# Fitting a nanobody to an AraC/XylS-type domain

A tryptophan, with its broad ring and hydrogen-bonding NH, sits in a helix near the C-terminus of the target, an HTH araC/xylS-type domain-containing protein from Halomonas sulfidaeris. The binder is a 112-residue nanobody. All structures and binding outcomes here are computational estimates, and none has been measured.

Target: MIRRYAASLPSNADGWLAGLRDPAVGRALRLLHRDCARHWTVAELAREAGMSRTILSERFTALLGIPPMSYLTSWRMQRAASLLSAGTATLAQITDEIGYESEASFSRAFKRMTGLSPAHWRQSARHR

Starting nanobody: EVQLVESGGGLVQAGGSLRLSCVASGIDISNDHLAWYRQPPGNERDWVATITPSGTYYADSVKGRFTVSRDNAKNTLYLQMNSLEPEDTATYYCWDITKNIWGQGTLVTVSS

Structure prediction before any mutation:
């Protein structure tokens, strides 16, 4: 299954258009976007979005193309990229903002997802 | 309105070449950090290559065989894939990392 959320989601991060297709998935998206640093489990997200764990996983993946926790990781990395590009946040501040427990684990995840270390990302963004 | 659309996938024999395209509409990708990912059947999505305004970066498994590039006039990202191996079989996705927009994917099958 391909990731379809980028082609079907609005440019803003509130999950409004996803909510039109499936209100409970829309609620789950808004929770993830507004509190991405929280140590979510699928069970907690499902409860707060008003679904069983199984139904959330199935509907979220059907609508967005990836499971909820994978989506959360992708969202955290995009947020980190944005903060790095904006220029002044430290790695420690970014790590805390997106809910990673250490700068090392953040840096490894960021490089795995983007191919660049956070330092390289910041340098490449500053030469626009 | 805003979308990335991949094309150029298909069936190719080992040792062959394919060129994938990712056309952006509704956004301008010319100064963005852009990436290619792939998802082999039954496996997780893996990073393949990234292009920035200042450079290109590749996963070890594709270095020397794949080249990422962009054509800003056509608002298009490319992946040139040479010396293809069966292990390169996957659905390939483009990702605008700067704007967090993904394409729908294009399937590449490499047969022996």
């Amino acid at each position: 299954m391909i990731r379809r959320y980028a082609a079907s989601l609005p440019s803003n991060a509130d999950g409004w258009l996803a909510g039109l297709r499936d209100p409970a998935v829309g609620r789950a998206l808004r929770l993830l976007h507004r509190d991405c640093a929280r140590h979510w489990t699928v069970a907690e997200l499902a409860r707060e979005a008003g679904m069983s764990r199984t139904i959330l996983s199935e509907r979220f993946t059907a609508l967005l193309g990836i499971p909820p926790m994978s989506y959360l990781t992708s969202w955290r990395m995009q947020r980190a990229a944005s903060l790095l590009s904006a220029g002044t946040a430290t790695l420690a501040q970014i790590t805390d903002e997106i809910g990673y427990e250490s700068e090392a684990s953040f840096s490894r995840a960021f490089k795995r997802m983007t191919g660049l270390s956070p330092a390289h990302w910041r340098q490449s963004a500053r030469h626009r | 309105e805003v979308q990335l659309v991949e094309s150029g996938g298909g069936l190719v024999q080992a040792g062959g070449s394919l060129r994938l395209s990712c056309v952006a509409s509704g956004i301008d990708i010319s100064n963005d950090h852009l990436a290619w990912y792939r998802q082999p059947p039954g496996n997780e999505r893996d990073w393949v290559a990234t292009i920035t305004p200042s450079g290109t970066y590749y996963a070890d498994s594709v270095k020397g065989r794949f080249t990422v590039s962009r054509d800003n006039a056509k608002n298009t990202l490319y992946l040139q894939m040479n010396s293809l191996e069966p292990e390169d079989t996957a659905t390939y996705y483009c990702w605008d990392i700067t704007k967090n927009i993904w394409g729908q994917g294009t399937l590449v099958t490499v047969s022996s």

Numbering runs sequentially along each chain, without an antibody scheme. Mutated positions belong to the binder, and the residues they contact belong to the target. Each round modifies the current lead, which changes only when a variant beats it.

## Around the target's Trp121

Round 1, His33Arg/Thr98Val/Asn100Leu, comes out far behind in the prediction. In CDR1, His33 lies against Trp121 and Ala125 and hydrogen-bonds to Ser124, a fit that a long, charged arginine may not reproduce. In CDR3, Thr98 grazes Gln78 and Asn100 rests on it. The variant has no reliable pose, so its contacts are unknown.

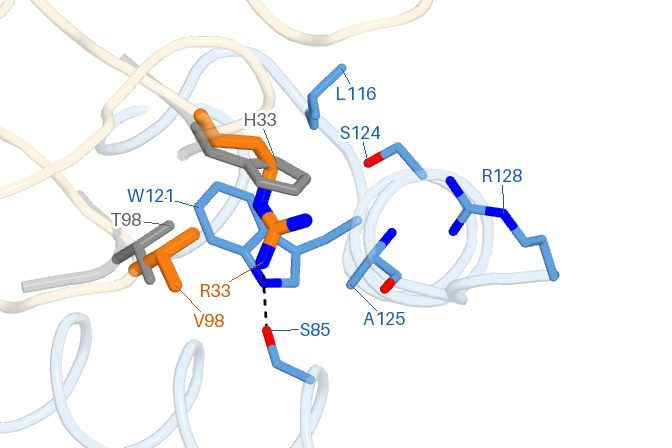
His33Arg and Thr98Val with the target's Ser85, Trp121 and Ser124; close-ups show old side chains in gray, new ones in orange and target residues in blue. These views use one predicted model apiece and draw its polar contacts as dashes; the discussion ignores those that don't recur across predictions.

With Ser54Tyr/Tyr57Arg/Ile97Glu in round 2, the modelled interaction gets much weaker and no dependable pose emerges. In CDR2, Ser54 only brushes Ser124, but Tyr57 covers Leu116, while CDR3's Ile97 meets Thr114 and Trp121. Placing charges against these largely nonpolar surfaces is plausibly costly.

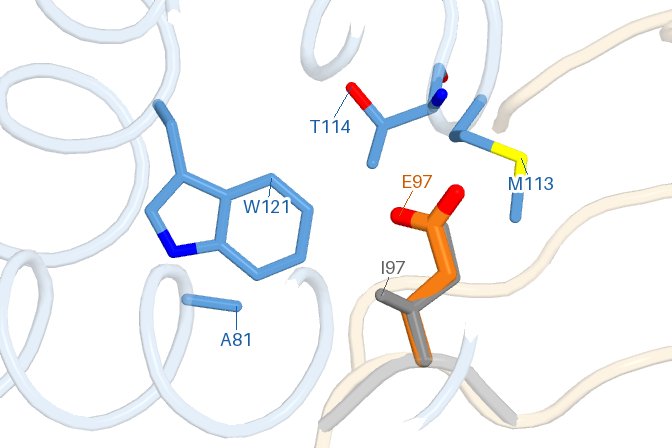
Ile97Glu, overlaid on the earlier pose, with the target's Thr114 and Trp121.

Round 3 brings Thr50Ile/Thr52Glu/Trp95His and a large predicted setback, with placement uncertain. Thr50 in CDR2 hydrogen-bonds to the Thr114 backbone, which an isoleucine side chain cannot do. Thr52, against Ser124, gains a charge, and Trp95 in CDR3 gives way to a smaller ring with less surface to offer Met113.

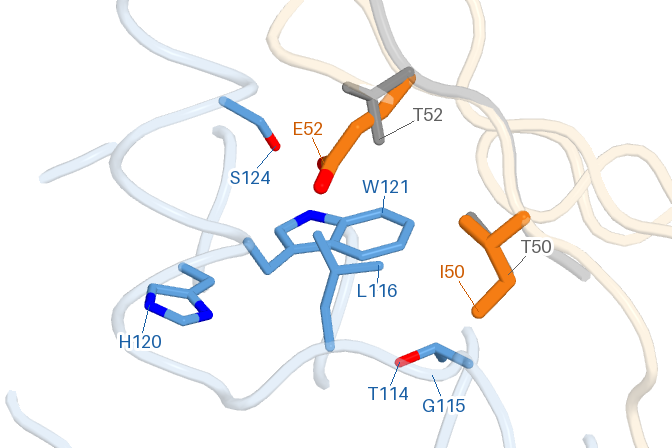
Thr50Ile and Thr52Glu, overlaid on the earlier pose, with the target's Thr114, Leu116 and Ser124.

His33Arg/Tyr57Ala/Asn100Gly, in round 4, falls far behind in the prediction. Arginine again replaces the histidine beside Trp121, while the side chains touching Leu116 and Gln78 are cut away. Without a trustworthy pose, these effects cannot be separated.

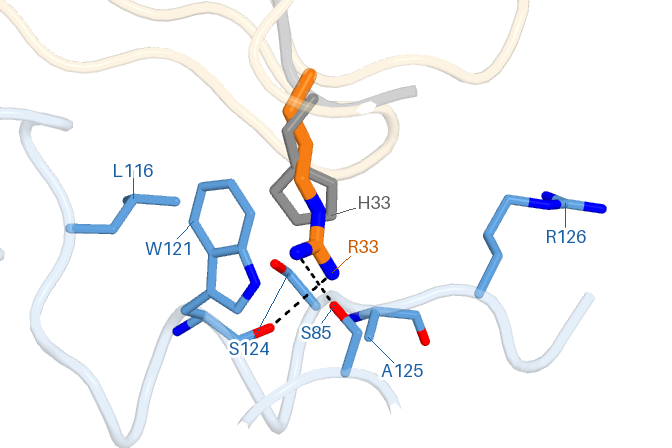
His33Arg with the target's Trp121, Ser124 and Ala125.

## CDR3 and the target's helices

In round 5, Gly55Glu/Thr98Tyr/Lys99Arg makes the modelled interaction stronger and becomes the current lead. The pose shifts. Where threonine only grazed Gln78, Tyr98 lies against Ala81, Ser82, Ser85 and Trp121, hydrogen-bonds to Ser85 and Trp121, and bonds to Gln78 through backbone. A ring with a polar tip suits this mixed surface and probably explains the gain, since Glu55 makes no steady contact and Arg99 only brushes Gln78.

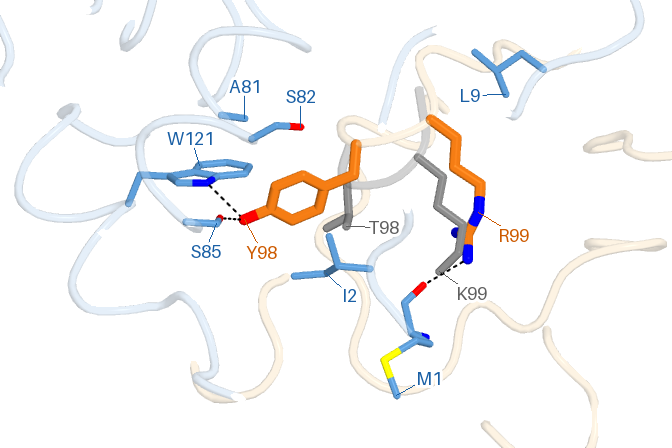
Thr98Tyr and Lys99Arg with the target's Ala81, Ser82, Ser85 and Trp121.

The modelled interaction weakens sharply in round 6 with Trp95Ile/Ile97Leu/Tyr98Leu, and no credible pose remains. Trp95, against Ser74 and Met113, loses its ring, Ile97 changes shape beside Trp121, and position 98 loses its hydroxyl. Hydrophobic character alone appears insufficient.

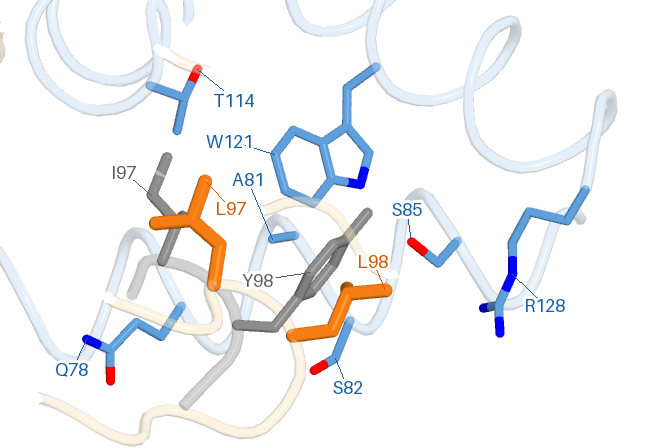
Tyr98Leu and Ile97Leu with the target's Ala81, Ser85 and Trp121.

Round 7, Asp28Val/Ile97Val/Arg99Phe, comes out behind in the prediction. Position 28 stays clear of the target, Val97 still meets Trp121, and Phe99 trades a glancing contact with Gln78 for a backbone hydrogen bond to Ser11. The contacts do not explain the decline.

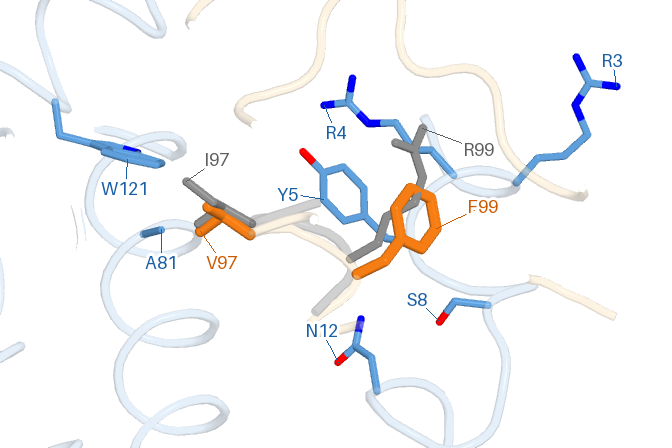
Arg99Phe and Ile97Val with the target's Tyr5, Ser8 and Trp121.

Glu55Ala/Tyr57Phe/Asn100Ser leaves round 8 far behind in the prediction, with no settled pose. Glu55 has no steady partner, and position 57 keeps a ring for Leu116. Asn100 hydrogen-bonds to Ser74 and touches Gln78 in the current lead, contacts that the shorter serine may struggle to reach.

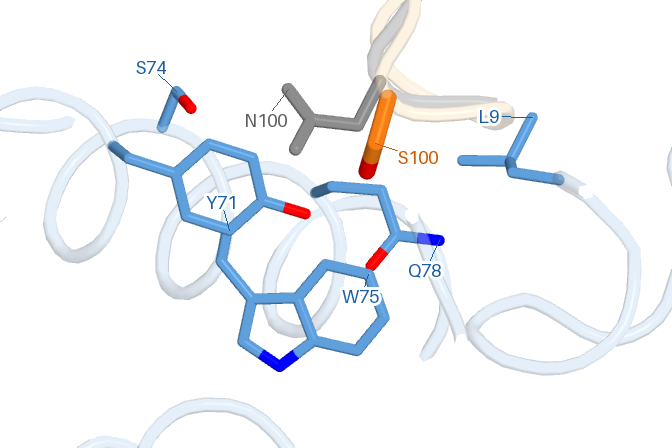
Asn100Ser, overlaid on the earlier pose, with the target's Ser74 and Gln78.

Round 9 tries Thr52Asn/Tyr57His/Tyr98Phe, and the modelled interaction gets far weaker, its geometry unresolved. Phenylalanine lacks the hydroxyl that tyrosine offers Ser85 and Trp121. Positions 52 and 57, both against Leu116, also become more polar, so the hydroxyl's contribution is not isolated.

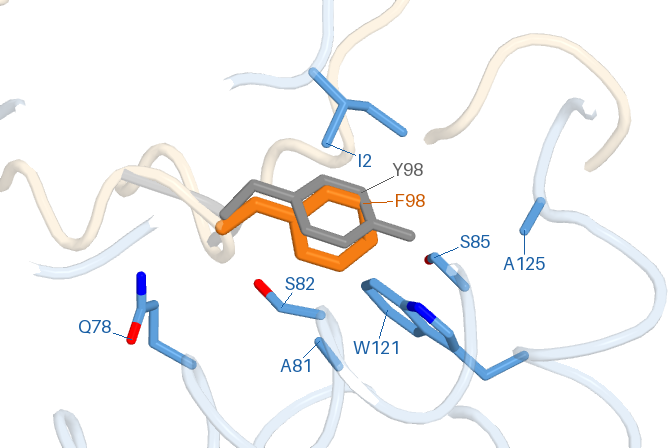
Tyr98Phe, overlaid on the earlier pose, with the target's Ser85 and Trp121.

A large predicted loss follows His33Tyr/Tyr57Phe/Ile97Phe in round 10. Position 57 keeps its ring for Leu116, but His33 and Ile97 both touch Trp121, and enlarging them together may crowd it. No reliable pose is available to confirm this.

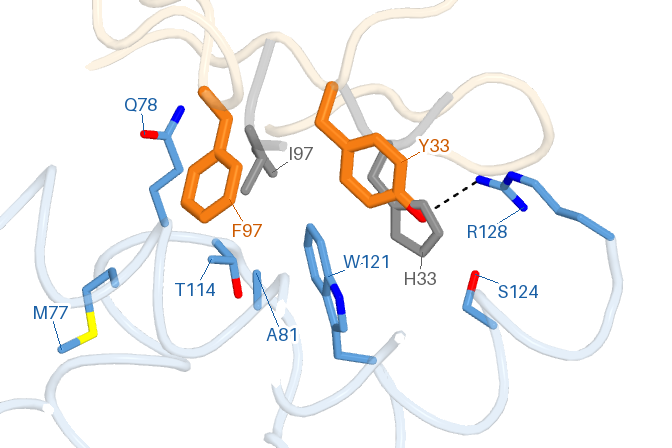
Ile97Phe and His33Tyr with the target's Trp121 and Ser124.

## The flanks of the interface

Asn31Asp/Thr52Ser/Asn100Phe comes out ahead in the prediction in round 11 and is carried forward. Phe100 gives up the hydrogen bond to Ser74 but spreads across Ser11, Tyr71, Ser74, Trp75 and Gln78. Packing against the target's aromatic rings is the likeliest benefit, as Asp31 has no steady contact and Ser52 leaves Leu116 and only skims Ser124.

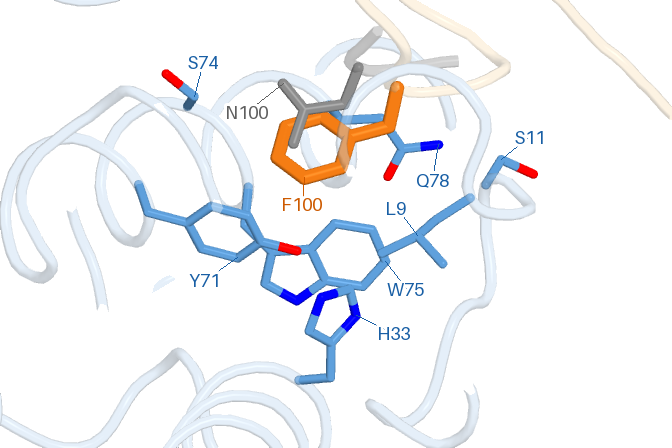
Asn100Phe with the target's Tyr71, Ser74, Trp75 and Gln78.

In round 12, Pro53Glu/Ile97Val/Arg99Tyr weakens the modelled interaction. Position 53 loses its light touch on Ser124, Val97 keeps Trp121 and adds a backbone hydrogen bond to Gln78, and Tyr99 newly bonds to Arg128. However, the pose shifts and the binder's Tyr98 loses Ala81 and Trp121, which may outweigh the additions.

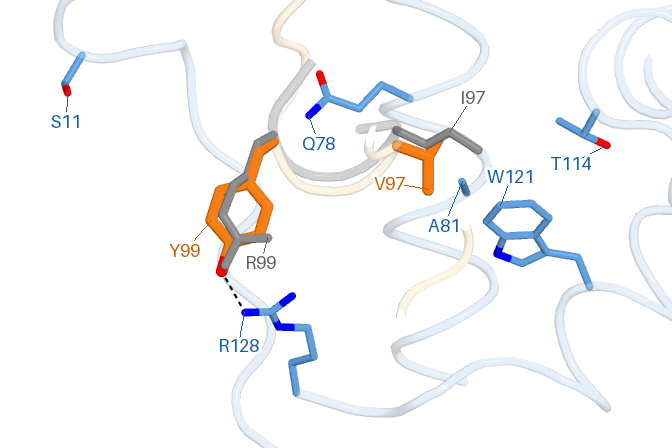
Ile97Val and Arg99Tyr with the target's Gln78, Trp121 and Arg128.

Round 13, Asp32Gly/Pro53Phe/Phe100Leu, ends far behind in the prediction and cannot be placed with confidence. Asp32 and Pro53 only graze Arg128 and Ser124, respectively, though replacing them could reshape their loops. Leucine also lacks the flat face that Phe100 presents to Tyr71 and Trp75.

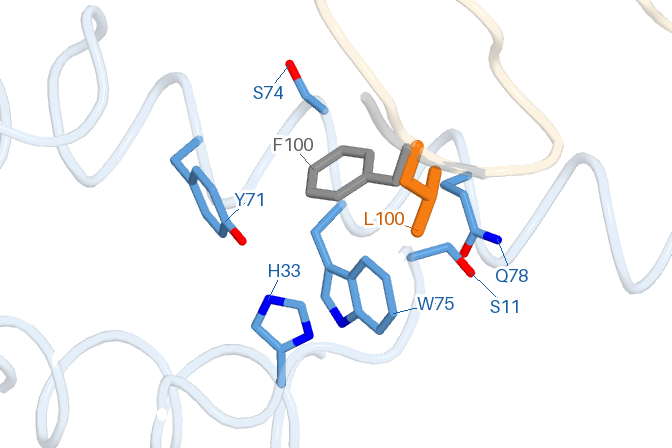
Phe100Leu, overlaid on the earlier pose, with the target's Tyr71 and Trp75.

With Asp28Thr/Ser54Glu/Tyr57Phe in round 14, the modelled interaction gets stronger, giving a new lead. Positions 28 and 54 remain without steady contacts, while Phe57 keeps Leu116 and adds His120. The pose shifts, bringing the binder's Asp32 and Pro53 onto Arg126 and its Ile97 onto Met77. Tyr57Phe also appeared in rounds 8 and 10, so its value seems to depend on the accompanying mutations.

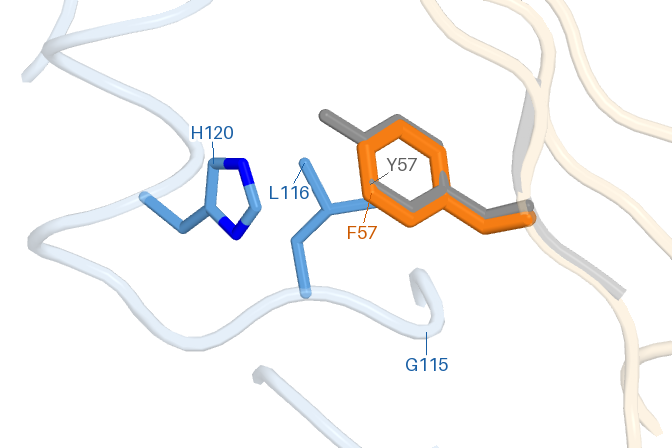
Tyr57Phe with the target's Gly115, Leu116 and His120.

Asp31Asn/Asp32Asn/Phe57Asp, in round 15, makes the modelled interaction much weaker and leaves the pose in doubt. Both CDR1 aspartates touch Arg126 in the current lead, Asp31 through a salt bridge that neutral asparagine cannot form. Meanwhile, a small acid replaces the ring against Leu116 and His120.

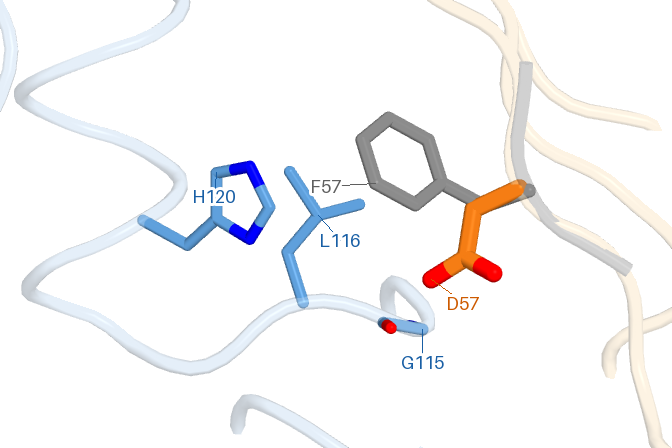
Phe57Asp, overlaid on the earlier pose, with the target's Leu116 and His120.

Round 16 introduces Asp32Gly/Glu55Gln/Ile101Arg, which trails far behind in the prediction, without a convincing pose. Glycine removes a side chain from Arg126, glutamine neutralizes the residue now hydrogen-bonded to His120, and arginine adds charge where Ile101 skims Ser8 and Leu9. Any of these could contribute.

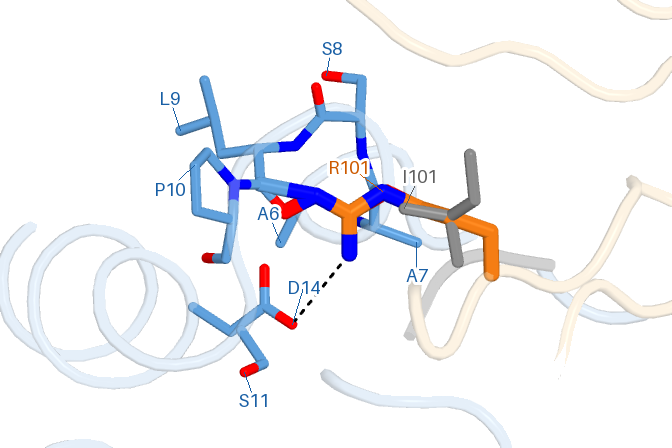
Ile101Arg with the target's Ser8, Leu9 and Pro10.

## The center of the interface

The prediction puts round 17, Thr50Arg/Phe57Ile/Tyr98Thr, far behind, with no secure placement. A bulky arginine replaces the threonine bonded to the Thr114 backbone, and the rings facing Leu116 and Trp121 both disappear. Threonine is probably too short to span Tyr98's site.

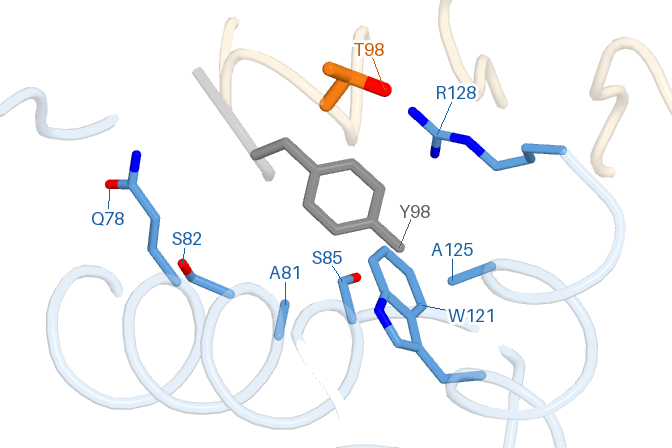
Tyr98Thr with the target's Ala81, Ser85 and Trp121.

In round 18, His33Lys/Tyr98Met/Arg99Asn yields a much weaker modelled interaction in a shifted pose. Lys33 keeps Trp121 and the Ser124 hydrogen bond but loses Ala125 and approaches the like-charged Arg128. Met98 retains much of the packing but neither hydrogen bond to Ser85 or Trp121, and Asn99 loses a faint contact with Ser8. The binder's Asp31 and Asp32 also leave Arg126, a loss that Asp31's new backbone bond to Arg128 apparently cannot offset.

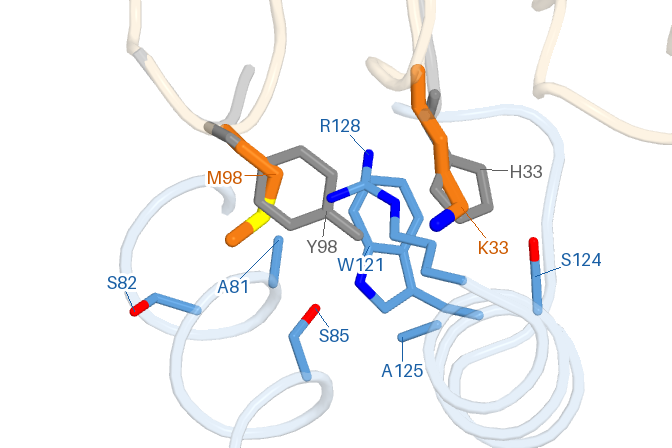
Tyr98Met and His33Lys with the target's Ser85, Trp121, Ser124 and Arg128.

## What the target asks of a binder

The best design is the round 14 lead, which combines the mutations of rounds 5, 11 and 14. It comes out far ahead of the start in the prediction, with a confidently modelled interface.

Final nanobody: EVQLVESGGGLVQAGGSLRLSCVASGITISDDHLAWYRQPPGNERDWVATISPEETFYADSVKGRFTVSRDNAKNTLYLQMNSLEPEDTATYYCWDIYRFIWGQGTLVTVSS

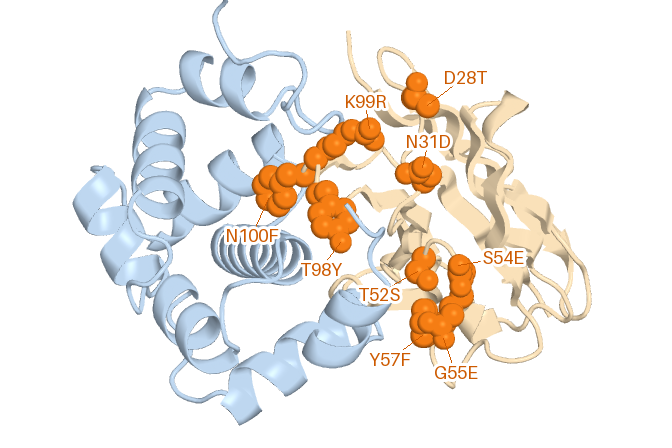
The final complex, with the target in pale blue, the binder in pale orange and side chains that differ from the start as orange spheres.

The predictions favor surrounding the target's Trp121 with a compact histidine at binder position 33, an isoleucine at 97 and a tyrosine at 98 that also hydrogen-bonds to Ser85. They favor phenylalanine at 100 for the target's Tyr71 and Trp75, and an aromatic ring at 57 for Leu116 and His120. At the rim, the binder's Asp31 and Asp32 complement Arg126, and its Glu55 bonds to His120. The binder's Tyr37, Trp47, Thr50 and Trp95 hold the target's Met113 to Leu116 stretch through packing and hydrogen bonds to its backbone.

The predictions disfavor positive charge at 33, charge at 57 or 97, bulkier residues at 50, and loss of the hydroxyl at 98 or the rings at 95 and 100. Because every round changes several residues together, these preferences remain inferences from combinations.